Engineer: The target is FRIGIDA-like protein: MLNANRLRKMDTSVAIAELDKAKEHLNNSIRIAHNLLDKLMKQSGKMQNFGVPGETRKNGHEALVILLQSLDALGLLEITKKELQESKDEHAPVVEAENALLRCISAYKKFGSERPISYSREVKTEYLSCLKHLASLISDSSTERTQQSKGLKLQDIKEEIKRLEAEVSPLRKRRH

The starting minibinder is: MDRRRFRDNIRKLLRIVERIVERSPRRVRRYSSDGDFDDVEEIPSPTRHLRPVVLALERLLKR

A model of the two together, with the target as the first chain:
């Protein structure tokens, strides 16, 4: 019996179950990458040691990119769950999506905001993706008042996005 | 829920996770400070947990 066009109540339940399984795996990836970053910082000292022996820097950069990508994916996963459940007017999935994206911002600030890793185009690209998803989430009318009470300003996020887009996409004709 | 919007979100997720999985393990840690330590220690790759995610997202797109 094929019910492919019947993606309503029954398929919503199945979709949420699959997304929850995927969430468990994303959380495992996040945990491993974060733990590796913590280990590398402890072994190498603070941020300046991300720039010592090429192997340590490469491993820290890789772990950070994976961490940011996984948190961004987790945020998008929770946004998808929220949209599957909107018939209930519950805000729990909105909170989980916001939390994942804020964790992504926090990881960037903790591990990726200092030289030399802060110059990485890959790191900036993933941070930018996270900011865009957060801006989209906040732009929903249902979350506007909550964003103001938490001190998050959509305008500030939009300004950061614009700044980062200029940094990530430098290819402009310069003549010469 | 709009089925097209759901599928678009699943495709976005799939693209992100596939990029993570394709970051072939550079070996997050490959040396052995004690010589024997890393030969036995399997350095857990953050990406190995993500193949099941790819499969789950692909299953959702088939529905």
């Amino acid at each position: 019996m094929l019910n492919a066009n019947r993606l309503r109540k029954m398929d919503t339940s199945v979709a949420i179950a699959e997304l929850d399984k995927a969430k468990e795996h994303l959380n495992n990836s996040i945990r491993i990458a974060h733990n590796l970053l913590d280990k590398l910082m402890k072994q190498s000292g603070k941020m300046q040691n991300f720039g010592v022996p090429g192997e340590t820097r490469k491993n820290g950069h890789e772990a950070l990119v994976i961490l940011l990508q996984s948190l961004d994916a987790l945020g998008l996963l929770e946004i998808t769950k929220k949209e599957l459940q909107e018939s209930k007017d519950e805000h729990a999935p909105v909170v989980e999506a916001e939390n994942a994206l804020l964790r992504c911002i926090s990881a960037y600030k903790k591990f990726g905001s200092e030289r030399p890793i802060s110059y990485s185009r890959e790191v900036k690209t993933e941070y930018l993706s996270c900011l865009k998803h957060l801006a989209s989430l906040i732009s929903d009318s249902s979350t506007e008042r909550t964003q103001q009470s938490k001190g998050l300003k959509l305008q500030d996020i939009k300004e950061e996005i614009k700044r980062l887009e200029a940094e990530v996409s430098p290819l402009r004709k310069r003549r010469h | 829920m709009d089925r097209r919007r759901f599928r678009d979100n699943i495709r976005k997720l799939l693209r992100i996770v596939e990029r993570i999985v394709e970051r072939s393990p550079r070996r997050v840690r490959r040396y052995s400070s004690d010589g024997d330590f890393d030969d036995v220690e399997e350095i857990p790759s953050p990406t190995r947990h993500l193949r099941p995610v790819v499969l789950a997202l692909e299953r959702l797109l088939k529905r």

Analyst: Every structure and binding effect discussed here is inferred by computation, not observed in an experiment.

Engineer: With the starting design as the reference, is M1K/F6Y/I20V predicted to strengthen or weaken binding?

Analyst: Predicted to weaken it greatly, so the reference stays. The binder adopts a different pose. Its Lys1 loses methionine's contacts with target Glu83 and Leu84, Tyr6 keeps target Leu84 but loses Leu7, Ala15 and Thr80, and the shorter Val20 no longer reaches target Ile66. Lost nonpolar packing may be the cause, but no single substitution can be blamed.

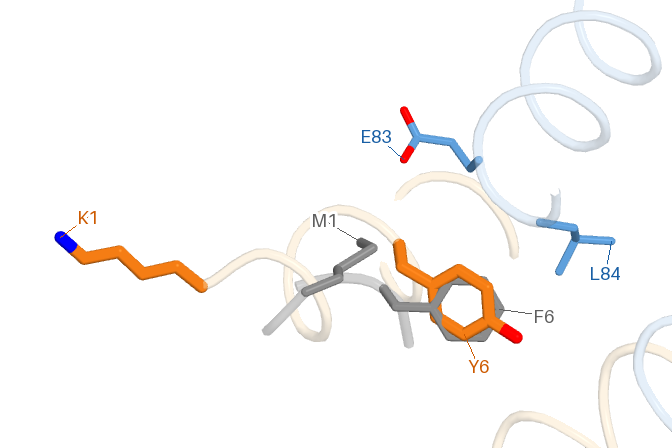
F6Y and M1K near target Glu83 and Leu84, with the old binder overlaid on the new pose, old side chains gray, new ones orange and target residues blue. Dashes in these pictures mark polar contacts in a single prediction; a bond that most other predictions lack is treated as absent in the text.

Engineer: True or false: I16F is predicted to strengthen binding.

Analyst: False; predicted binding gets much weaker. Ile16, in the binder's first helix, rests on target Ala73. Phenylalanine also reaches target Gln69 and Asp72, but the pose shifts, taking binder Phe6 off target Leu7 and Ala15, and binder Ile20 off target Ile66. The ring is probably too bulky here.

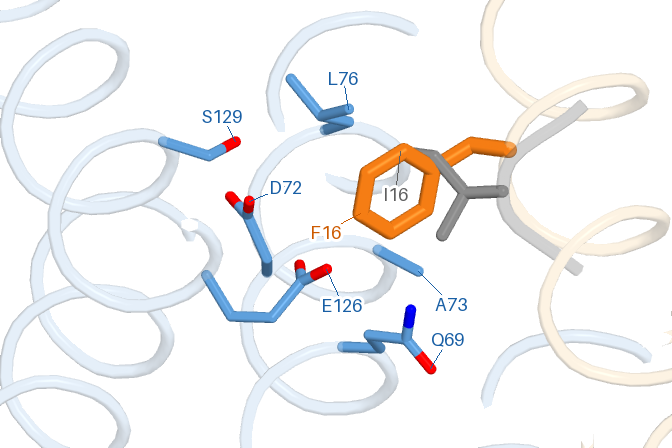
I16F beside target Gln69, Asp72, Ala73 and Leu76.

Engineer: Tell me plainly whether R19H/L50K/R63Y helps or harms predicted binding.

Analyst: Harms, badly. Binder position 19 trades a salt bridge with target Glu126 for a hydrogen bond to Gln69. Binder Lys50 loses leucine's packing against target Leu26 and Ser29, and the terminal residue moves from target Asp11 and Val14 to Met10 as the pose shifts. A charge may be unwelcome at 50, though this round cannot isolate that.

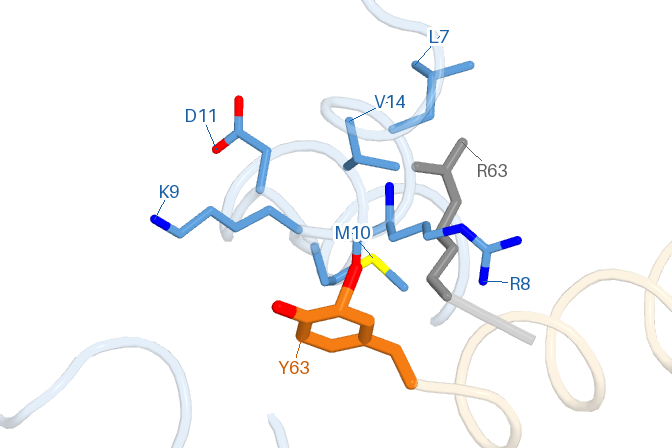
R63Y near target Met10, Asp11 and Val14.

Engineer: Tag the prediction for P46R/L60T: better, worse or tie.

Analyst: Worse, by a wide margin. In the binder's second helix, Pro46 lies against target Ile32, Ala33 and Ile66, and Leu60 against target Ala15, Glu18 and Leu19. Arginine may suit the first, nonpolar patch poorly, but the variant cannot be placed reliably, so its contacts are unknown.

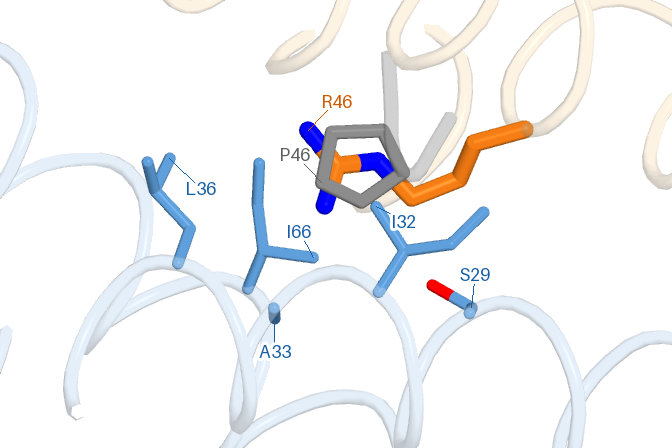
P46R with target Ser29, Ile32, Ala33 and Ile66.

Engineer: Is D34Q expected to strengthen or weaken binding?

Analyst: Neither; predicted binding stays about the same, and a tie leaves the reference unchanged. Neither aspartate nor glutamine at this binder loop position makes lasting contact with the target, so the charge seems to matter little.

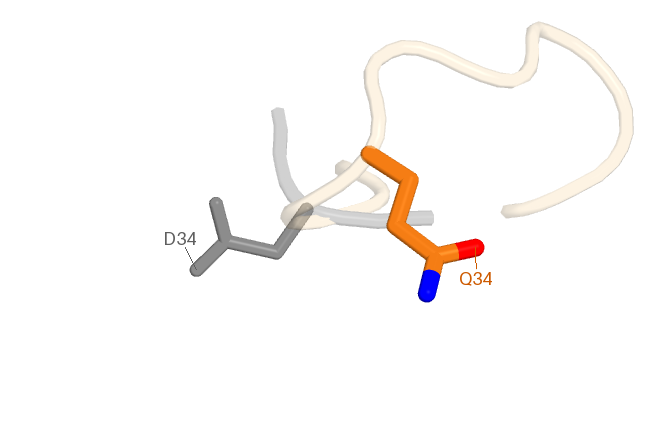
D34Q in overlaid binders, with no target residue close enough to draw.

Engineer: True or false: P46I strengthens modelled binding.

Analyst: True, predicted binding improves, and this becomes the reference. Binder Ile46 keeps proline's contacts with target Ile32, Ala33 and Ile66, and packs against Ser29 where there was a backbone hydrogen bond. Binder Glu42 also gains target Leu36. A larger aliphatic side chain plausibly covers this nonpolar patch better.

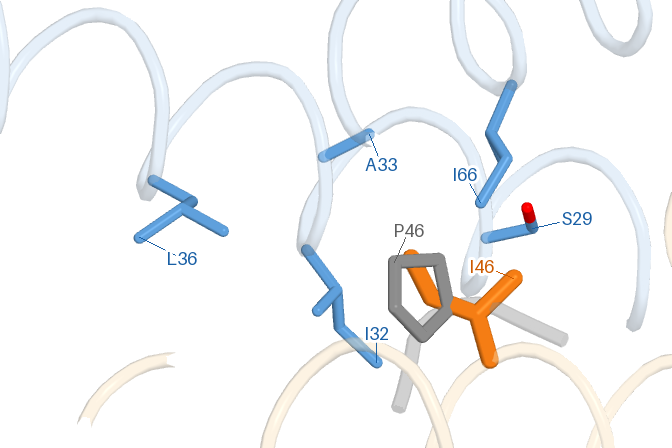
P46I beside target Ser29, Ile32, Ala33, Leu36 and Ile66.

Engineer: Plainly, does R23I/E42V/R63H help or harm?

Analyst: It harms predicted binding. Binder Ile23 packs against target Val65 and Ile66 but cannot form arginine's salt bridges to Glu62 and Glu122. Binder Val42 keeps target Leu36 and loses Ile32, while position 63 has no stable partner before or after. The lost bridges may contribute, but their effect is not isolated.

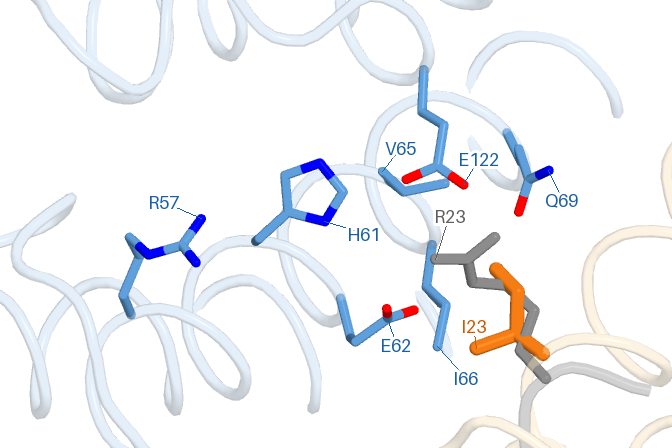
R23I among target Glu62, Val65, Ile66 and Glu122.

Engineer: Better, worse or tie for V40T?

Analyst: A predicted tie. Val40, in the binder's second helix, has no lasting target contact, and the similarly sized threonine only grazes target Asn59.

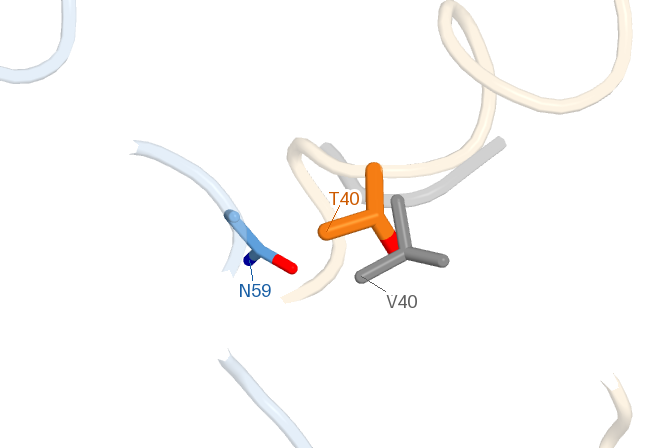
V40T near target Asn59.

Engineer: Is M1Q/R23V predicted to strengthen or weaken binding?

Analyst: Neither; it stays about level. Binder Gln1 loses methionine's contacts with target Leu7, Glu83 and Leu84. Binder Val23 gives up both salt bridges and merely brushes target Glu62. Binder Asn9 and Lys12 gain target Leu76, but the contacts do not really explain why the losses cost so little.

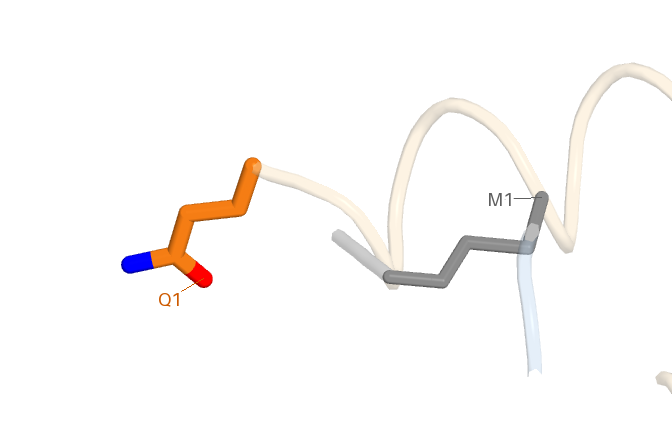
M1Q in overlaid binders, with no target residue near enough to show.

Engineer: True or false: D2T/E42M/S45Y strengthens predicted binding.

Analyst: False; it is essentially unchanged. Binder Met42 lies against target Ile32 and Leu36 just as glutamate does, and Thr2 remains peripheral. Binder Tyr45 makes fuller contact with target Ile32 than serine, without evident benefit.

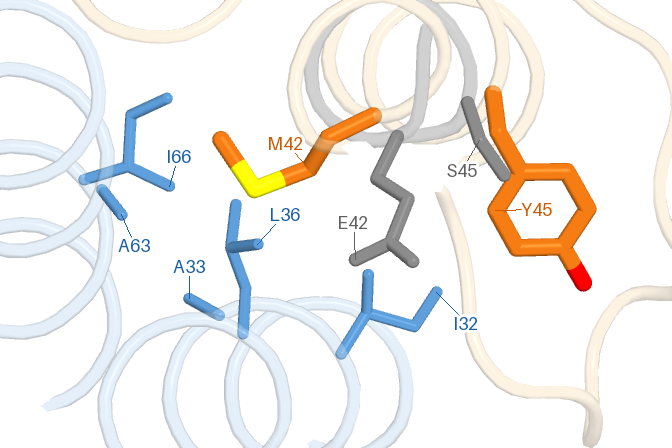
E42M and S45Y near target Ile32 and Leu36.

Engineer: Tell me whether R27F/P52E helps or harms.

Analyst: It helps predicted binding, and both substitutions enter the reference. Arg27, in the binder's first helix, has no stable partner, whereas phenylalanine settles against target Ile32, Leu36, Ala63 and Ile66. Binder Glu52 retains proline's contact with target His25, and binder Arg26 gains a salt bridge to target Glu62. Covering the nonpolar patch is a likely explanation, though neither substitution is tested alone.

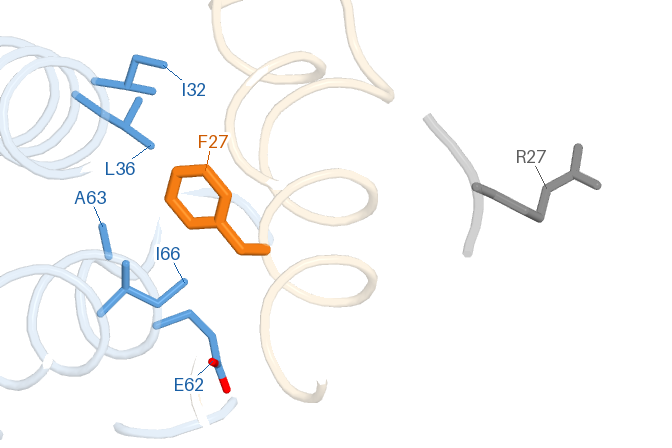
R27F in overlaid binders, with target Ile32, Leu36, Ala63 and Ile66.

Engineer: Tag R5E/L13G as better, worse or tie.

Analyst: Tie, as modelled. Binder Glu5 loses arginine's salt bridge to target Glu83, and Gly13 gives up nearly all of leucine's contact with target Ala73, Leu76 and Leu77. New packing of binder Ile16 on target Gln69 and binder Leu57 on target Leu77 might compensate.

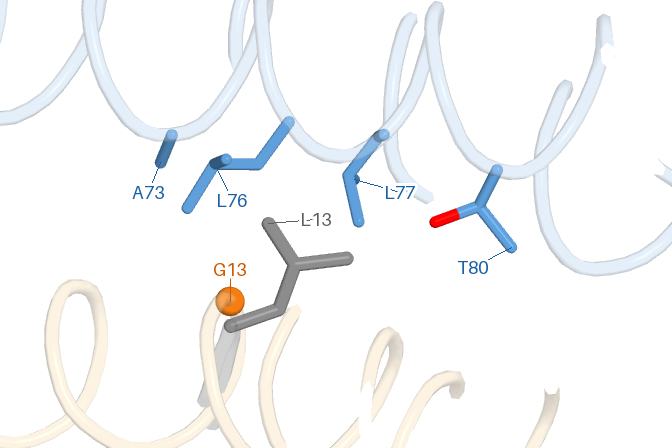
L13G facing target Ala73, Leu76, Leu77 and Thr80.

Engineer: Should F27V/R59Q/R63F strengthen or weaken binding?

Analyst: It is predicted to weaken it. Binder Val27 touches target Glu62 instead of the nonpolar patch, and Gln59 loses arginine's salt bridge to target Glu18. Binder Phe63 keeps target Val14 and adds Ala15. Valine may be too short to replace the ring, although the lost bridge could also matter.

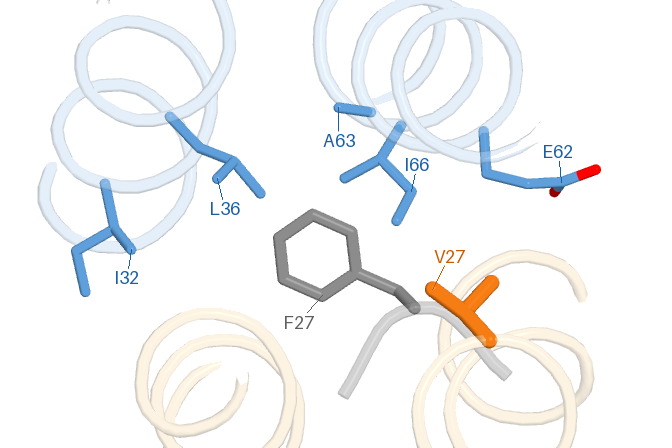
F27V with target Ile32, Leu36, Glu62 and Ile66.

Engineer: True or false: R23S is expected to strengthen binding.

Analyst: False; predicted binding gets weaker. Serine loses binder Arg23's bridges to target Glu62 and Glu122 and its packing against Val65 and Ile66. Binder Arg26 also loses its bridge to target Glu62, and binder Phe27 slips off target Leu36. Arginine appears useful in this reference, though the earlier tie involving valine suggests its value depends on context.

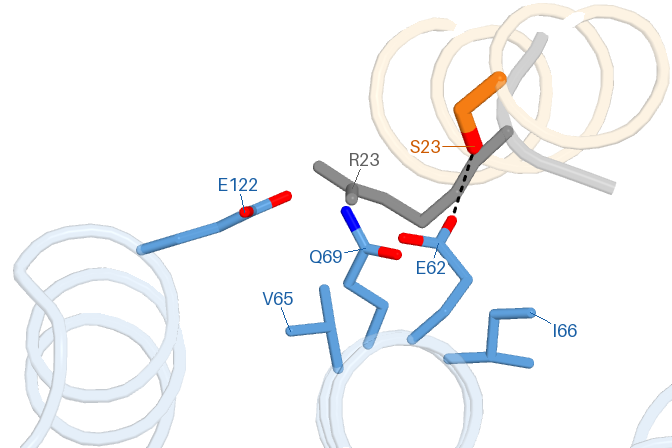
R23S near target Glu62, Val65, Ile66 and Glu122.

Engineer: Plainly, does I10L/L60K/R63S help or harm?

Analyst: It helps predicted binding, and all three carry forward. Binder Leu10, like isoleucine, only skims target Leu19 and Thr80. Binder position 60 moves from target Ala15, Glu18 and Leu19 to Met10, and Ser63 loses arginine's contact with target Val14. The pose shifts, bringing binder Ile16 against target Gln69 and Asp72, and binder Phe6 against target Glu83. The local contacts do not explain the gain; the repositioning might.

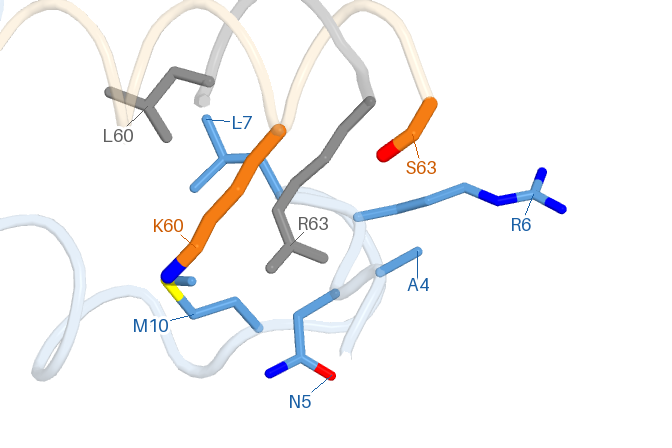
L60K and R63S in overlaid binders, near target Leu7 and Met10.

Engineer: Which tag fits R30G: better, worse or tie?

Analyst: Worse, in the prediction. Binder Arg30 lies against target Glu62, while glycine only grazes target Glu55 and Asn59. Neighbouring binder Tyr31 loses hydrogen bonds to the backbone of target Glu62 and Ala63. Glycine may loosen this part of the helix as well as removing a contact.

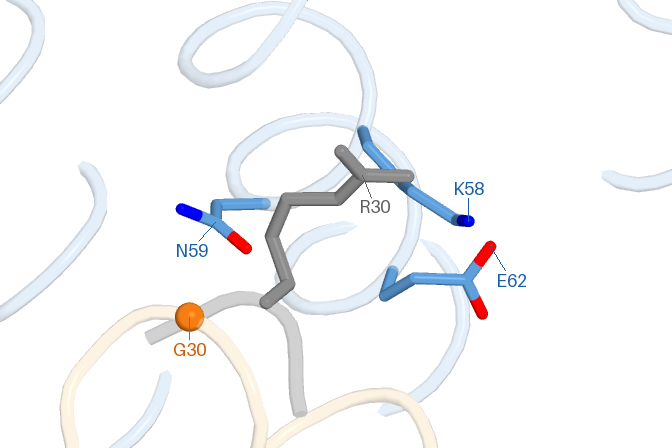
R30G beside target Lys58, Asn59 and Glu62.

Engineer: Is R3I/D39N/S63Q predicted to strengthen or weaken binding?

Analyst: Neither; it stays about the same. In the binder's loop, Asn39 keeps target Ile32 but loses aspartate's salt bridge to target Arg31, which suggests that bridge is dispensable. Binder positions 3 and 63 make little or no contact either way.

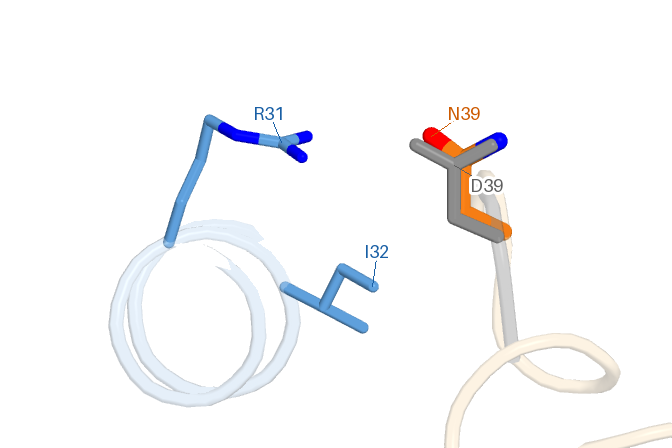
D39N next to target Arg31 and Ile32.

Engineer: True or false: F6H/I43F strengthens computed binding.

Analyst: False; it hardly changes. Binder His6 keeps target Leu84, loses Thr80 and forms a backbone hydrogen bond with Glu83. Binder Phe43 adds target Ile66 to isoleucine's contacts with Ser29 and Ile32. The effects could be small or could cancel.

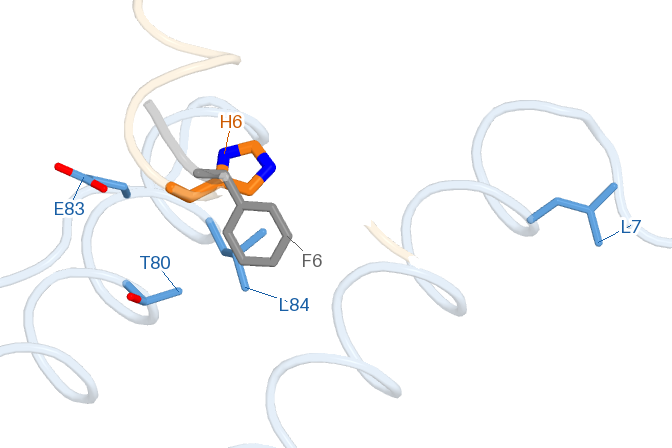
F6H near target Leu7, Thr80, Glu83 and Leu84.

Engineer: Tell me plainly whether F6V/F27Y helps or harms.

Analyst: Neither, really, in the prediction. Binder Val6 keeps target Glu83 and Leu84 but loses Thr80. Binder Tyr27 holds target Ala63 and Ile66 while losing Ile32 and Leu36, so a ring covering part of the patch may suffice.

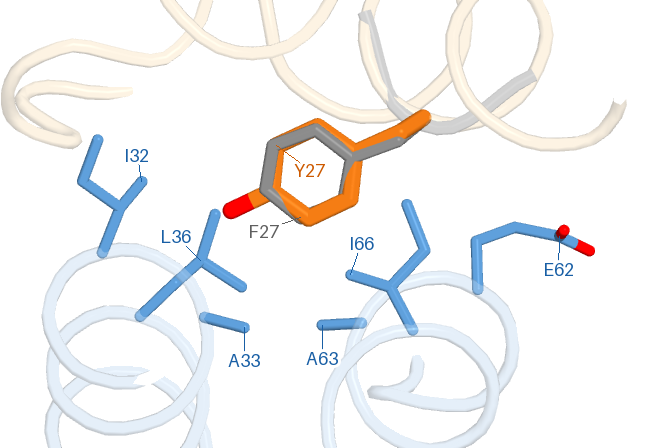
F27Y among target Ile32, Leu36, Ala63 and Ile66.

Engineer: Which design is best overall?

Analyst: The one carrying I10L/R27F/P46I/P52E/L60K/R63S, predicted to bind far better than the start, with a confidently modelled interface: MDRRRFRDNLRKLLRIVERIVERSPRFVRRYSSDGDFDDVEEIPSITRHLREVVLALERKLKS

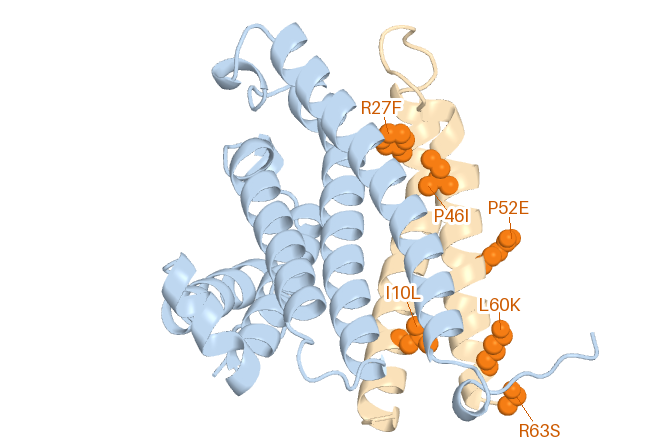
The final complex, with the target pale blue, the binder pale orange and side chains that differ from the start as orange spheres.

Engineer: What does this target want from a binder?

Analyst: The predictions favor nonpolar cover for target Ile32, Leu36, Ala63 and Ile66, with an aromatic ring at binder position 27. They prefer isoleucine to proline at 46, although in the final pose it lies against target His25 and Asn28. Around the acidic target Glu62 and Glu122, they favor binder arginines at 23 and 30, accompanied by Arg26 and the hydrogen-bonding Tyr31.

Aliphatic side chains supply much of the remaining packing: binder Ile16 and Ile20 along target Gln69 to Ala73, and binder Leu50, Val53 and Leu57 along target Ala15 to Leu26. Binder positions 34 and 40 tolerate mild changes, and 6 accepts histidine or valine in the combinations tried.

The predictions disfavor a bulky ring at binder position 16, serine at 23 and glycine at 30. Less certainly, since these come from combined substitutions, they disfavor valine at 27 and positive charge at 46 or 50.